A nanobody against a tetratricopeptide repeat protein

The starting design is a 125-residue nanobody whose three CDR loops rest against a tetratricopeptide repeat protein from Candidatus Peregrinibacteria. All structures and binding outcomes here are computer predictions, not measurements.

Target: MMAERAPQDVSATDVEIECLQEHLRAVYGDSERGGPVLARLGDALCQAGRLQEALGRYEAAAGHLRTTNQMHEHDDVLRRISEVRELLRKRQSTPGQTIEEGAE

Starting design: EVQLLESGGGLVQPGGSLRLSCAASGRTSRILLMGWFRQAPGKGREFVATITKSRGSAYYGDSVKGRFTISRDNSKNTAYLQMNSLRAEDTAVYYCAAPTRYYYPVEEPESYDYWGQGTQVTVSS

This is the structural model for those sequences.
Amino acid sequence: MMAERAPQDVSATDVEIECLQEHLRAVYGDSERGGPVLARLGDALCQAGRLQEALGRYEAAAGHLRTTNQMHEHDDVLRRISEVRELLRKRQSTPGQTIEEGAE
Amino acid sequence: EVQLLESGGGLVQPGGSLRLSCAASGRTSRILLMGWFRQAPGKGREFVATITKSRGSAYYGDSVKGRFTISRDNSKNTAYLQMNSLRAEDTAVYYCAAPTRYYYPVEEPESYDYWGQGTQVTVSS
Repeated sequence: MMAERAPQDVSATDVEIECLQEHLRAVYGDSERGGPVLARLGDALCQAGRLQEALGRYEAAAGHLRTTNQMHEHDDVLRRISEVRELLRKRQSTPGQTIEEGAE
Repeated sequence: EVQLLESGGGLVQPGGSLRLSCAASGRTSRILLMGWFRQAPGKGREFVATITKSRGSAYYGDSVKGRFTISRDNSKNTAYLQMNSLRAEDTAVYYCAAPTRYYYPVEEPESYDYWGQGTQVTVSS
């Protein structure tokens, strides 16, 4: 397409998430590169308040980092998993049962 | 391996407009976004705007939001910065930048690996 795309105003974190998602696709099948990218995507999703998505990315990162023996990063990701699970528990305890789900 | 070339700078009156271009060449498949920074005399580099390659998502610095628009043409590997309602405070050298790392704060110059040589924008009567 030769036409310019109309820009969408987004947050800095939304730009980072989009770029990390593209990077993750580019390293598909490479567990050694994929683990760290997944961990960073988890971080950006946390910053955006997308905690359930962040947890999934961290859990995938932990698997890759363990398999490729990247244990410093693996231990860091396990701590982040614990932190996100606690935040999710607090959110689910809020009266009104408003649970933020999924990507956006 | 990536080169960025800015163009479109110049002298303009307050309230005027300019359109900057940044053409990327070389191994551009690694470029996930392109951004603009500016540096006024005696100051550090200030984030202006960034736009993603895949969806065209744009993020702006507070000082330019509402006046500047970033856009891109992927067929030409070129990003554009439309600058409207220019003020004296917008006088600076404008730099195009692109990162290759997979995680970075987009507002920080240290996140960007490739830089153009800059183009001067002067807003003066």

Residues are numbered sequentially along each chain, without an antibody scheme. The binder's CDR1 meets a target helix at C19 and E22. CDR2 covers V15 and E18 on that helix and follows the target's preceding loop around Q8 and V10. CDR3 reaches the target's A12, E16 and R40. Every substitution is made in the binder, on the best design so far, called the working design.

Does Y103I raise predicted binding? It doesn't; binding is about flat. This CDR3 tyrosine has no steady contact with the target, and isoleucine only grazes the target's E16, so little is traded. The starting design stays.

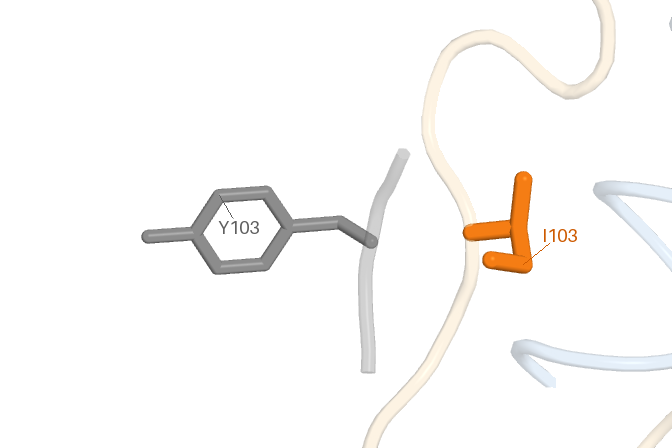
Y103I, with the old binder overlaid on the new pose and no target residue near enough to draw; close-ups show old side chains in gray, new ones in orange and target residues in blue. In every panel, a dashed line is a polar contact in that particular model; the text goes by what most predictions agree on, which may be fewer bonds.

Is L32F+S54R a tighter or a looser binder than the working design? Tighter, by prediction, and both substitutions are kept. In CDR1, the larger ring extends leucine's contact with the target's E22 to H23 and A26. In CDR2, arginine gives up serine's hydrogen bonds to the target's R5 and E18 for a salt bridge with E22, despite the nearby positive R25. Backbone pairing with the target's Q8 is lost. This mutant alone cannot apportion the gain.

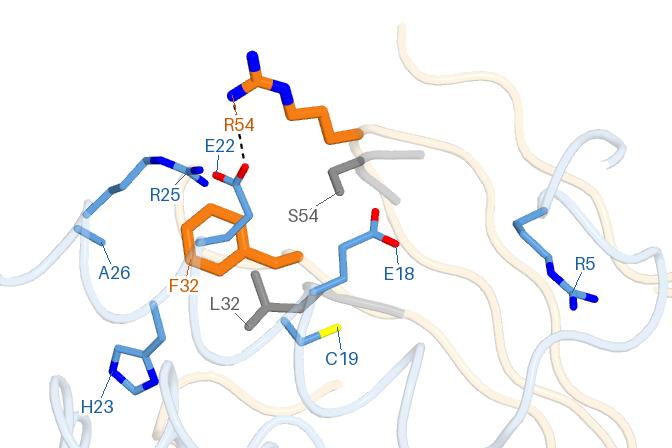
L32F+S54R with target residues including E18, E22, H23, R25 and A26.

Is P105R predicted to bind worse than the working design? No, better, and it is carried forward. The CDR3 proline hardly reaches the target's E16, whereas arginine hydrogen-bonds to the target's Q47. A long polar side chain seems to suit this spot, although the binder's R101 loses a backbone hydrogen bond to the target's H23.

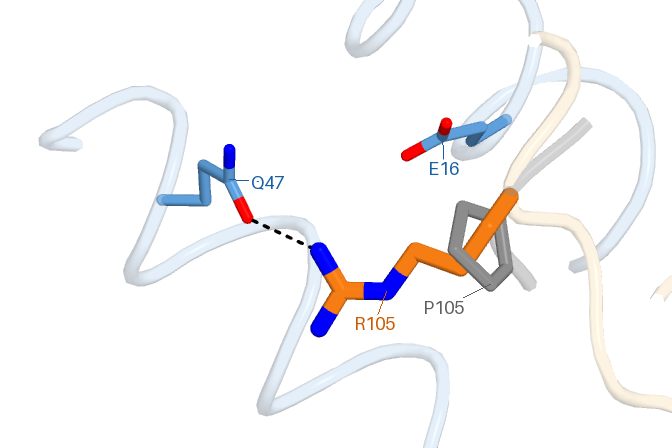
P105R with the target's E16 and Q47.

Does T52N strengthen modelled binding? It doesn't; it weakens it, so T52 stays. This CDR2 threonine lies against the target's V15 and E18 and hydrogen-bonds to E18, while asparagine merely brushes the helix. Threonine's pairing of methyl and hydroxyl probably suits adjacent nonpolar and acidic residues.

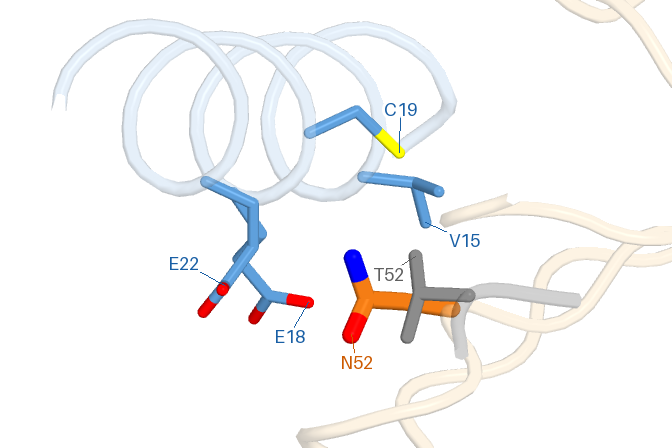
T52N with the target's V15, E18, C19 and E22.

Is Y102F expected to bind more tightly or more loosely? Neither; it roughly matches the working design and is not kept. Both CDR3 rings sit against the target's P36, V37 and R40. Phenylalanine adds the target's L20 and H23, but the binder's Y104 loses L20. The hydroxyl appears dispensable.

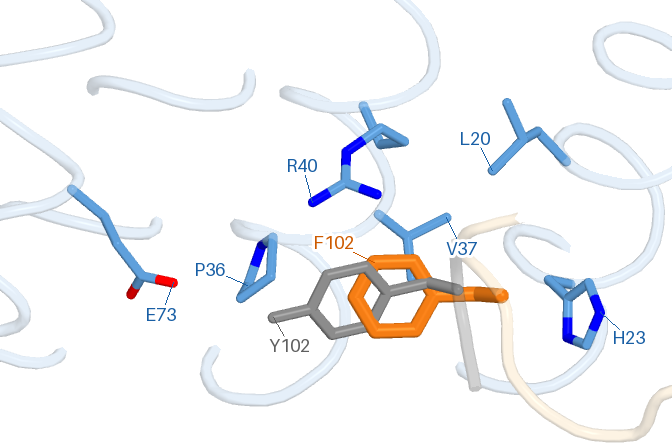
Y102F with target residues including L20, H23, P36, V37 and R40.

Is R54L+Y102F worse at binding than the working design? Yes, it is predicted to be worse and is dropped. Leucine touches the target's E22 but cannot form arginine's salt bridge, while F102 makes the same contacts as before. Since Y102F alone changes little, the lost charge pair is the likely cause.

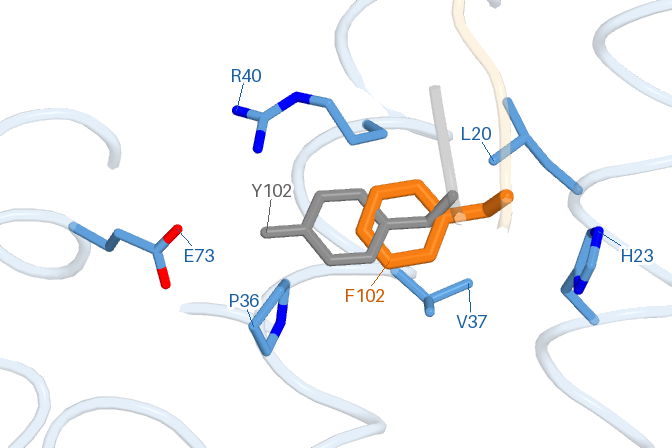
The Y102F site of the double mutant, with target residues including L20, H23, P36, V37 and R40.

Does Y102G raise predicted binding? It does, and it joins the working design. The ring's packing on the target's P36, V37 and R40 disappears. Instead, the glycine backbone hydrogen-bonds to R40, and the binder's Y103 settles against that arginine. Glycine may let CDR3 bend into a better fit.

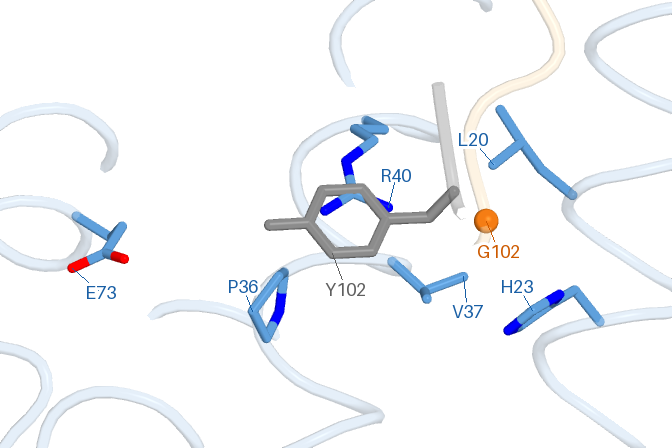
Y102G with target residues including P36, V37 and R40.

Is L33P a tighter or a looser binder? Much looser in the model, so L33 remains. Both residues contact the target's C19 from CDR1, but the binder loses R54's salt bridge to the target's E22 and G102's hydrogen bond to the target's R40. Proline restricts the backbone and lacks an amide hydrogen, which may disturb neighboring loops.

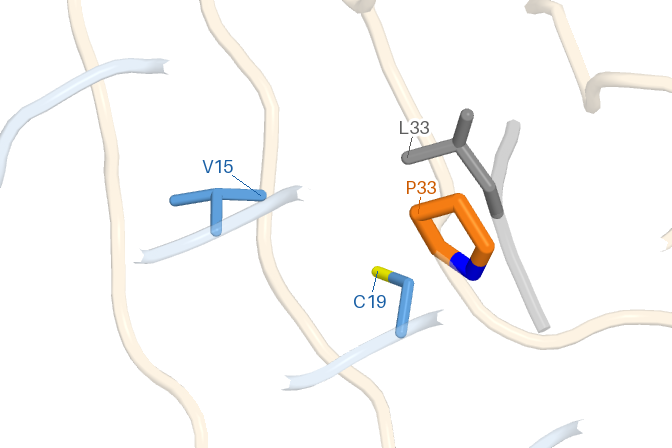
L33P with the target's V15 and C19.

Is Y103A+V106L predicted to bind worse than the working design? Yes, far worse, and neither substitution is kept. Alanine loses the packing and hydrogen bond that Y103 now makes with the target's R40. Also in CDR3, leucine retains valine's contacts with the target's A12 and V15 and adds E16, but the pose shifts. Lost contact or added bulk could be responsible.

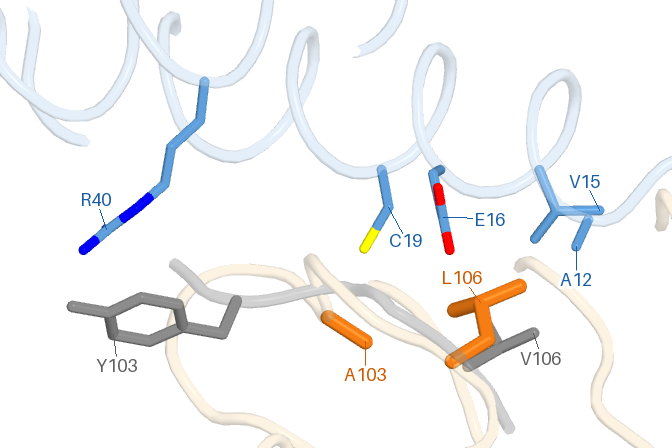
Y103A+V106L with the target's A12, V15, E16, C19 and R40.

Does Y103Q improve computed binding? It doesn't; binding is about level, and tyrosine stays. Glutamine still lies against the target's R40 without the hydrogen bond, suggesting that neither this bond nor the aromatic ring is essential.

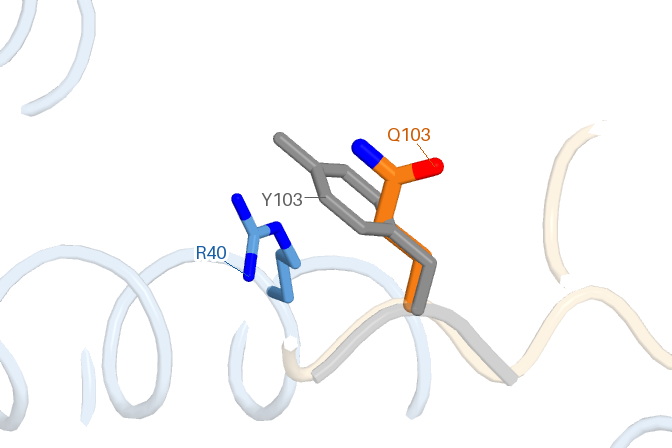
Y103Q with the target's R40.

Is A58G modelled as tighter or looser? Neither; it is close to the working design, which stands. Alanine and glycine both just skim the target's V10 from CDR2, so the methyl group seems to contribute little.

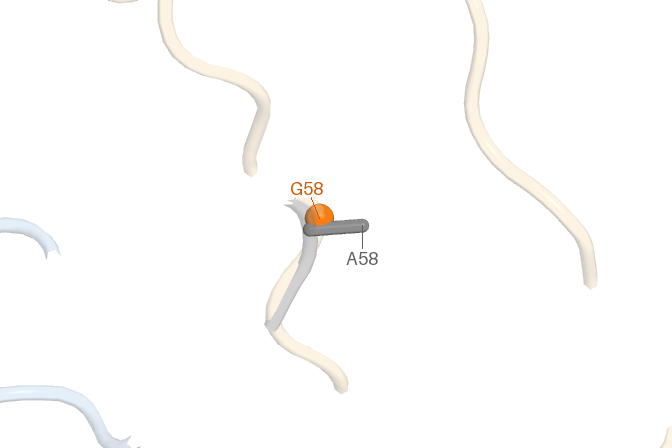
A58G, with no target residue near enough to draw.

Is F32L worse at binding than the working design? No, the predictions are comparable, and F32 stays. Restoring leucine keeps contact with the target's E22 and H23 but gives up A26. This points to S54R as the main source of the earlier joint gain, although CDR3 has since changed.

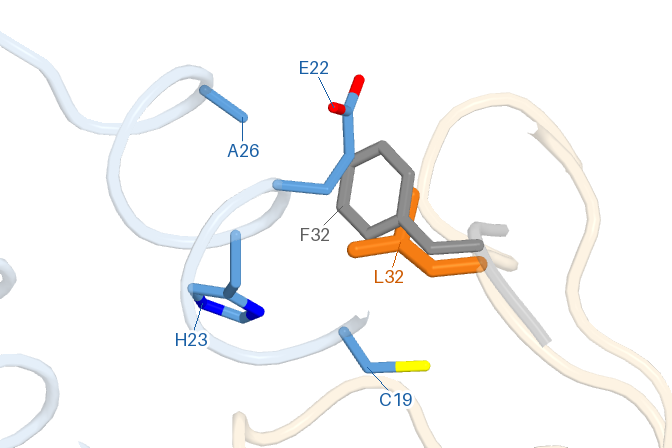
F32L with the target's C19, E22, H23 and A26.

Does G102L raise predicted binding? It doesn't; it lowers it sharply and is discarded. Leucine packs against the target's H23, P36, V37 and R40 but forfeits glycine's backbone hydrogen bond to R40. Touching more of the target does not ensure a better fit.

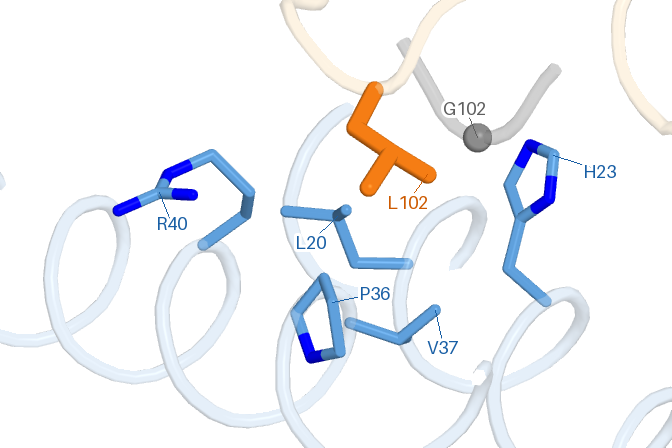
G102L with the target's L20, H23, P36, V37 and R40.

Is G102S a tighter or a looser binder? Far looser by prediction, so glycine remains. Serine touches the target's R40 without the backbone hydrogen bond, and the binder's Y104 loses its hold on the target's L20 and H23. Size alone cannot explain this position, since serine is small and aromatic rings are tolerated earlier. A backbone shape accessible to glycine may be the advantage.

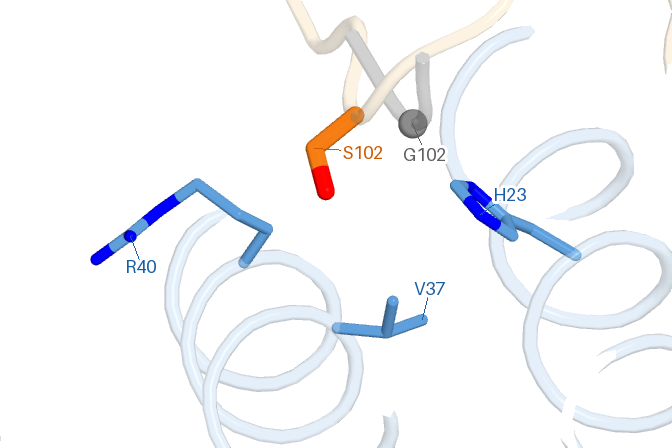
G102S with the target's H23, V37 and R40.

Is T50Y expected to bind worse than the working design? Yes, far worse, and it is dropped. Threonine, at the start of CDR2, only grazes the target's V15. With tyrosine the model finds no reliable placement for the binder, so contacts cannot explain the loss; lack of room is a possibility.

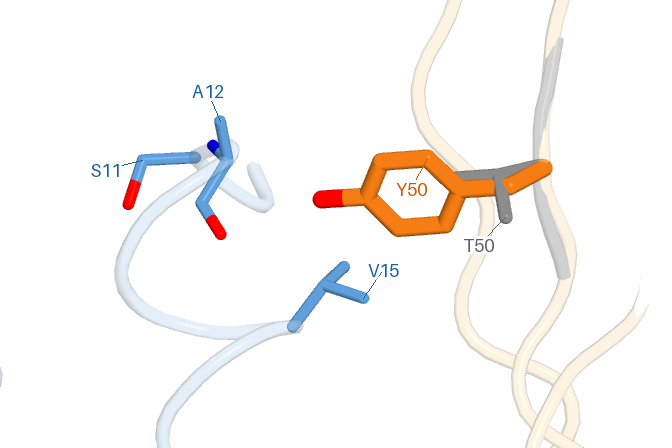
T50Y overlaid on the working design's pose, with the target's S11, A12 and V15.

Does T52M+G102N strengthen modelled binding? It doesn't; it weakens it greatly and is set aside. Methionine packs on the target's V15, E18 and C19 but cannot supply threonine's hydrogen bond to E18. Asparagine's backbone bonds to the target's H23, whereas glycine's bonds to R40, and the pose shifts. Either substitution could be to blame.

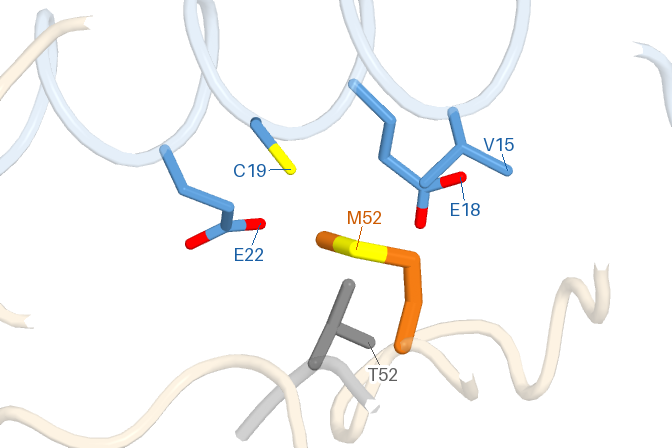
The T52M site of the double mutant, with the target's V15, E18, C19 and E22.

Is L33I+R54W predicted to be tighter or looser? Looser, so the working design stands. Isoleucine preserves contact with the target's C19, while tryptophan rests on the target's E22 without a salt bridge. That echoes the mutant containing R54L, though isoleucine's share cannot be separated.

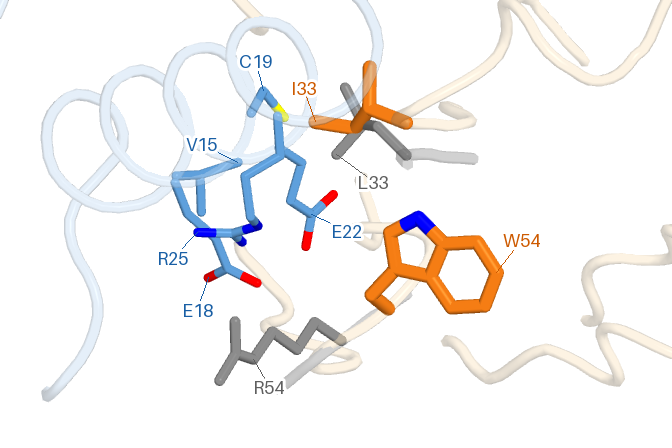
L33I+R54W with the target's V15, E18, C19, E22 and R25.

Is Y59H worse at binding than the working design? No, they are computed to be comparable, and Y59 stays. Histidine keeps this CDR2 position against the target's S11 and A12 and adds hydrogen bonds to the target backbone at V10 and A12. These may do little more than replace bonds to water.

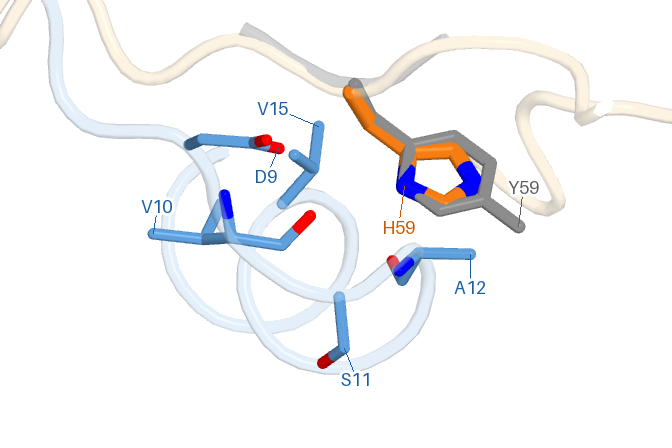
Y59H with target residues including V10, S11 and A12.

Does T50K raise predicted binding? It doesn't; it lowers it steeply and is not kept. Threonine's light touch on the target's V15 gives way to a complex the model cannot place with confidence. Lysine and tyrosine differ chemically but are both larger than threonine, which suggests limited space here.

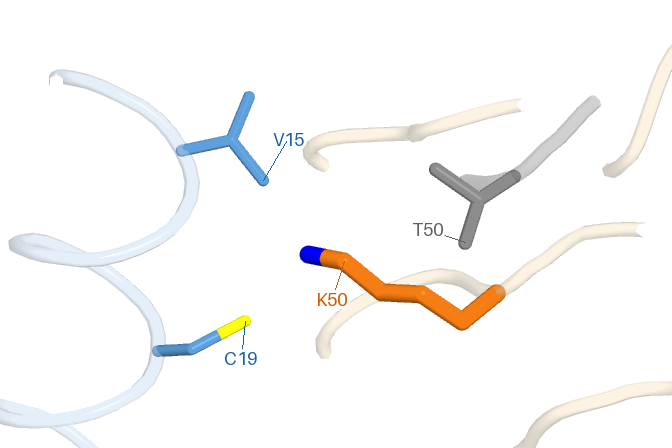
T50K with the target's V15 and C19.

The best design overall carries L32F+S54R+Y102G+P105R. It is predicted to bind far better than the starting design, with a confidently modelled interface.

Final design: EVQLLESGGGLVQPGGSLRLSCAASGRTSRIFLMGWFRQAPGKGREFVATITKRRGSAYYGDSVKGRFTISRDNSKNTAYLQMNSLRAEDTAVYYCAAPTRGYYRVEEPESYDYWGQGTQVTVSS

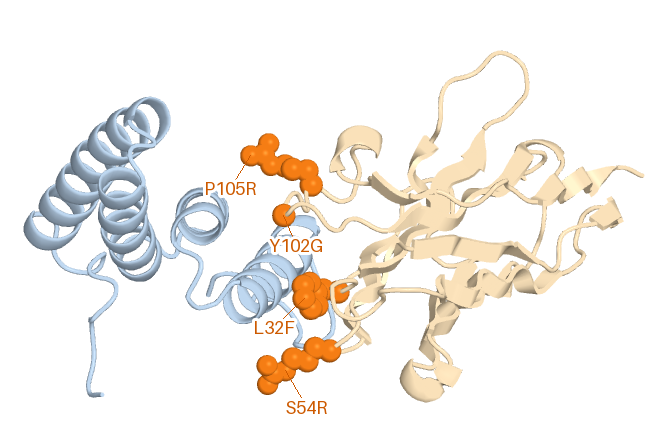
The final complex, with the target in pale blue, the binder in pale orange and side chains that differ from the start as orange spheres.

The predictions favor a binder that covers the target's helix from A12 to A26 and meets its acidic residues with positive charges and hydrogen bonds. In the binder, that means arginine at 54 for the target's E22, threonine at 52 for V15 and E18, and arginine at 105, which in the final model forms a salt bridge with E16. Glycine is preferred at binder position 102, where its backbone meets the target's R40. The binder's L33 covers the target's C19, and its V106 covers A12 and V15. Binder Y104, never substituted, spans the target's E16, C19, L20 and H23.

There is more freedom at binder positions 32 (leucine or phenylalanine), 58 (alanine or glycine), 59 (tyrosine or histidine) and 103 (tyrosine or glutamine). The predictions argue against large residues at 50, proline at 33, hydrophobic replacements for R54, swapping out T52 or G102, and combining Y103A with V106L.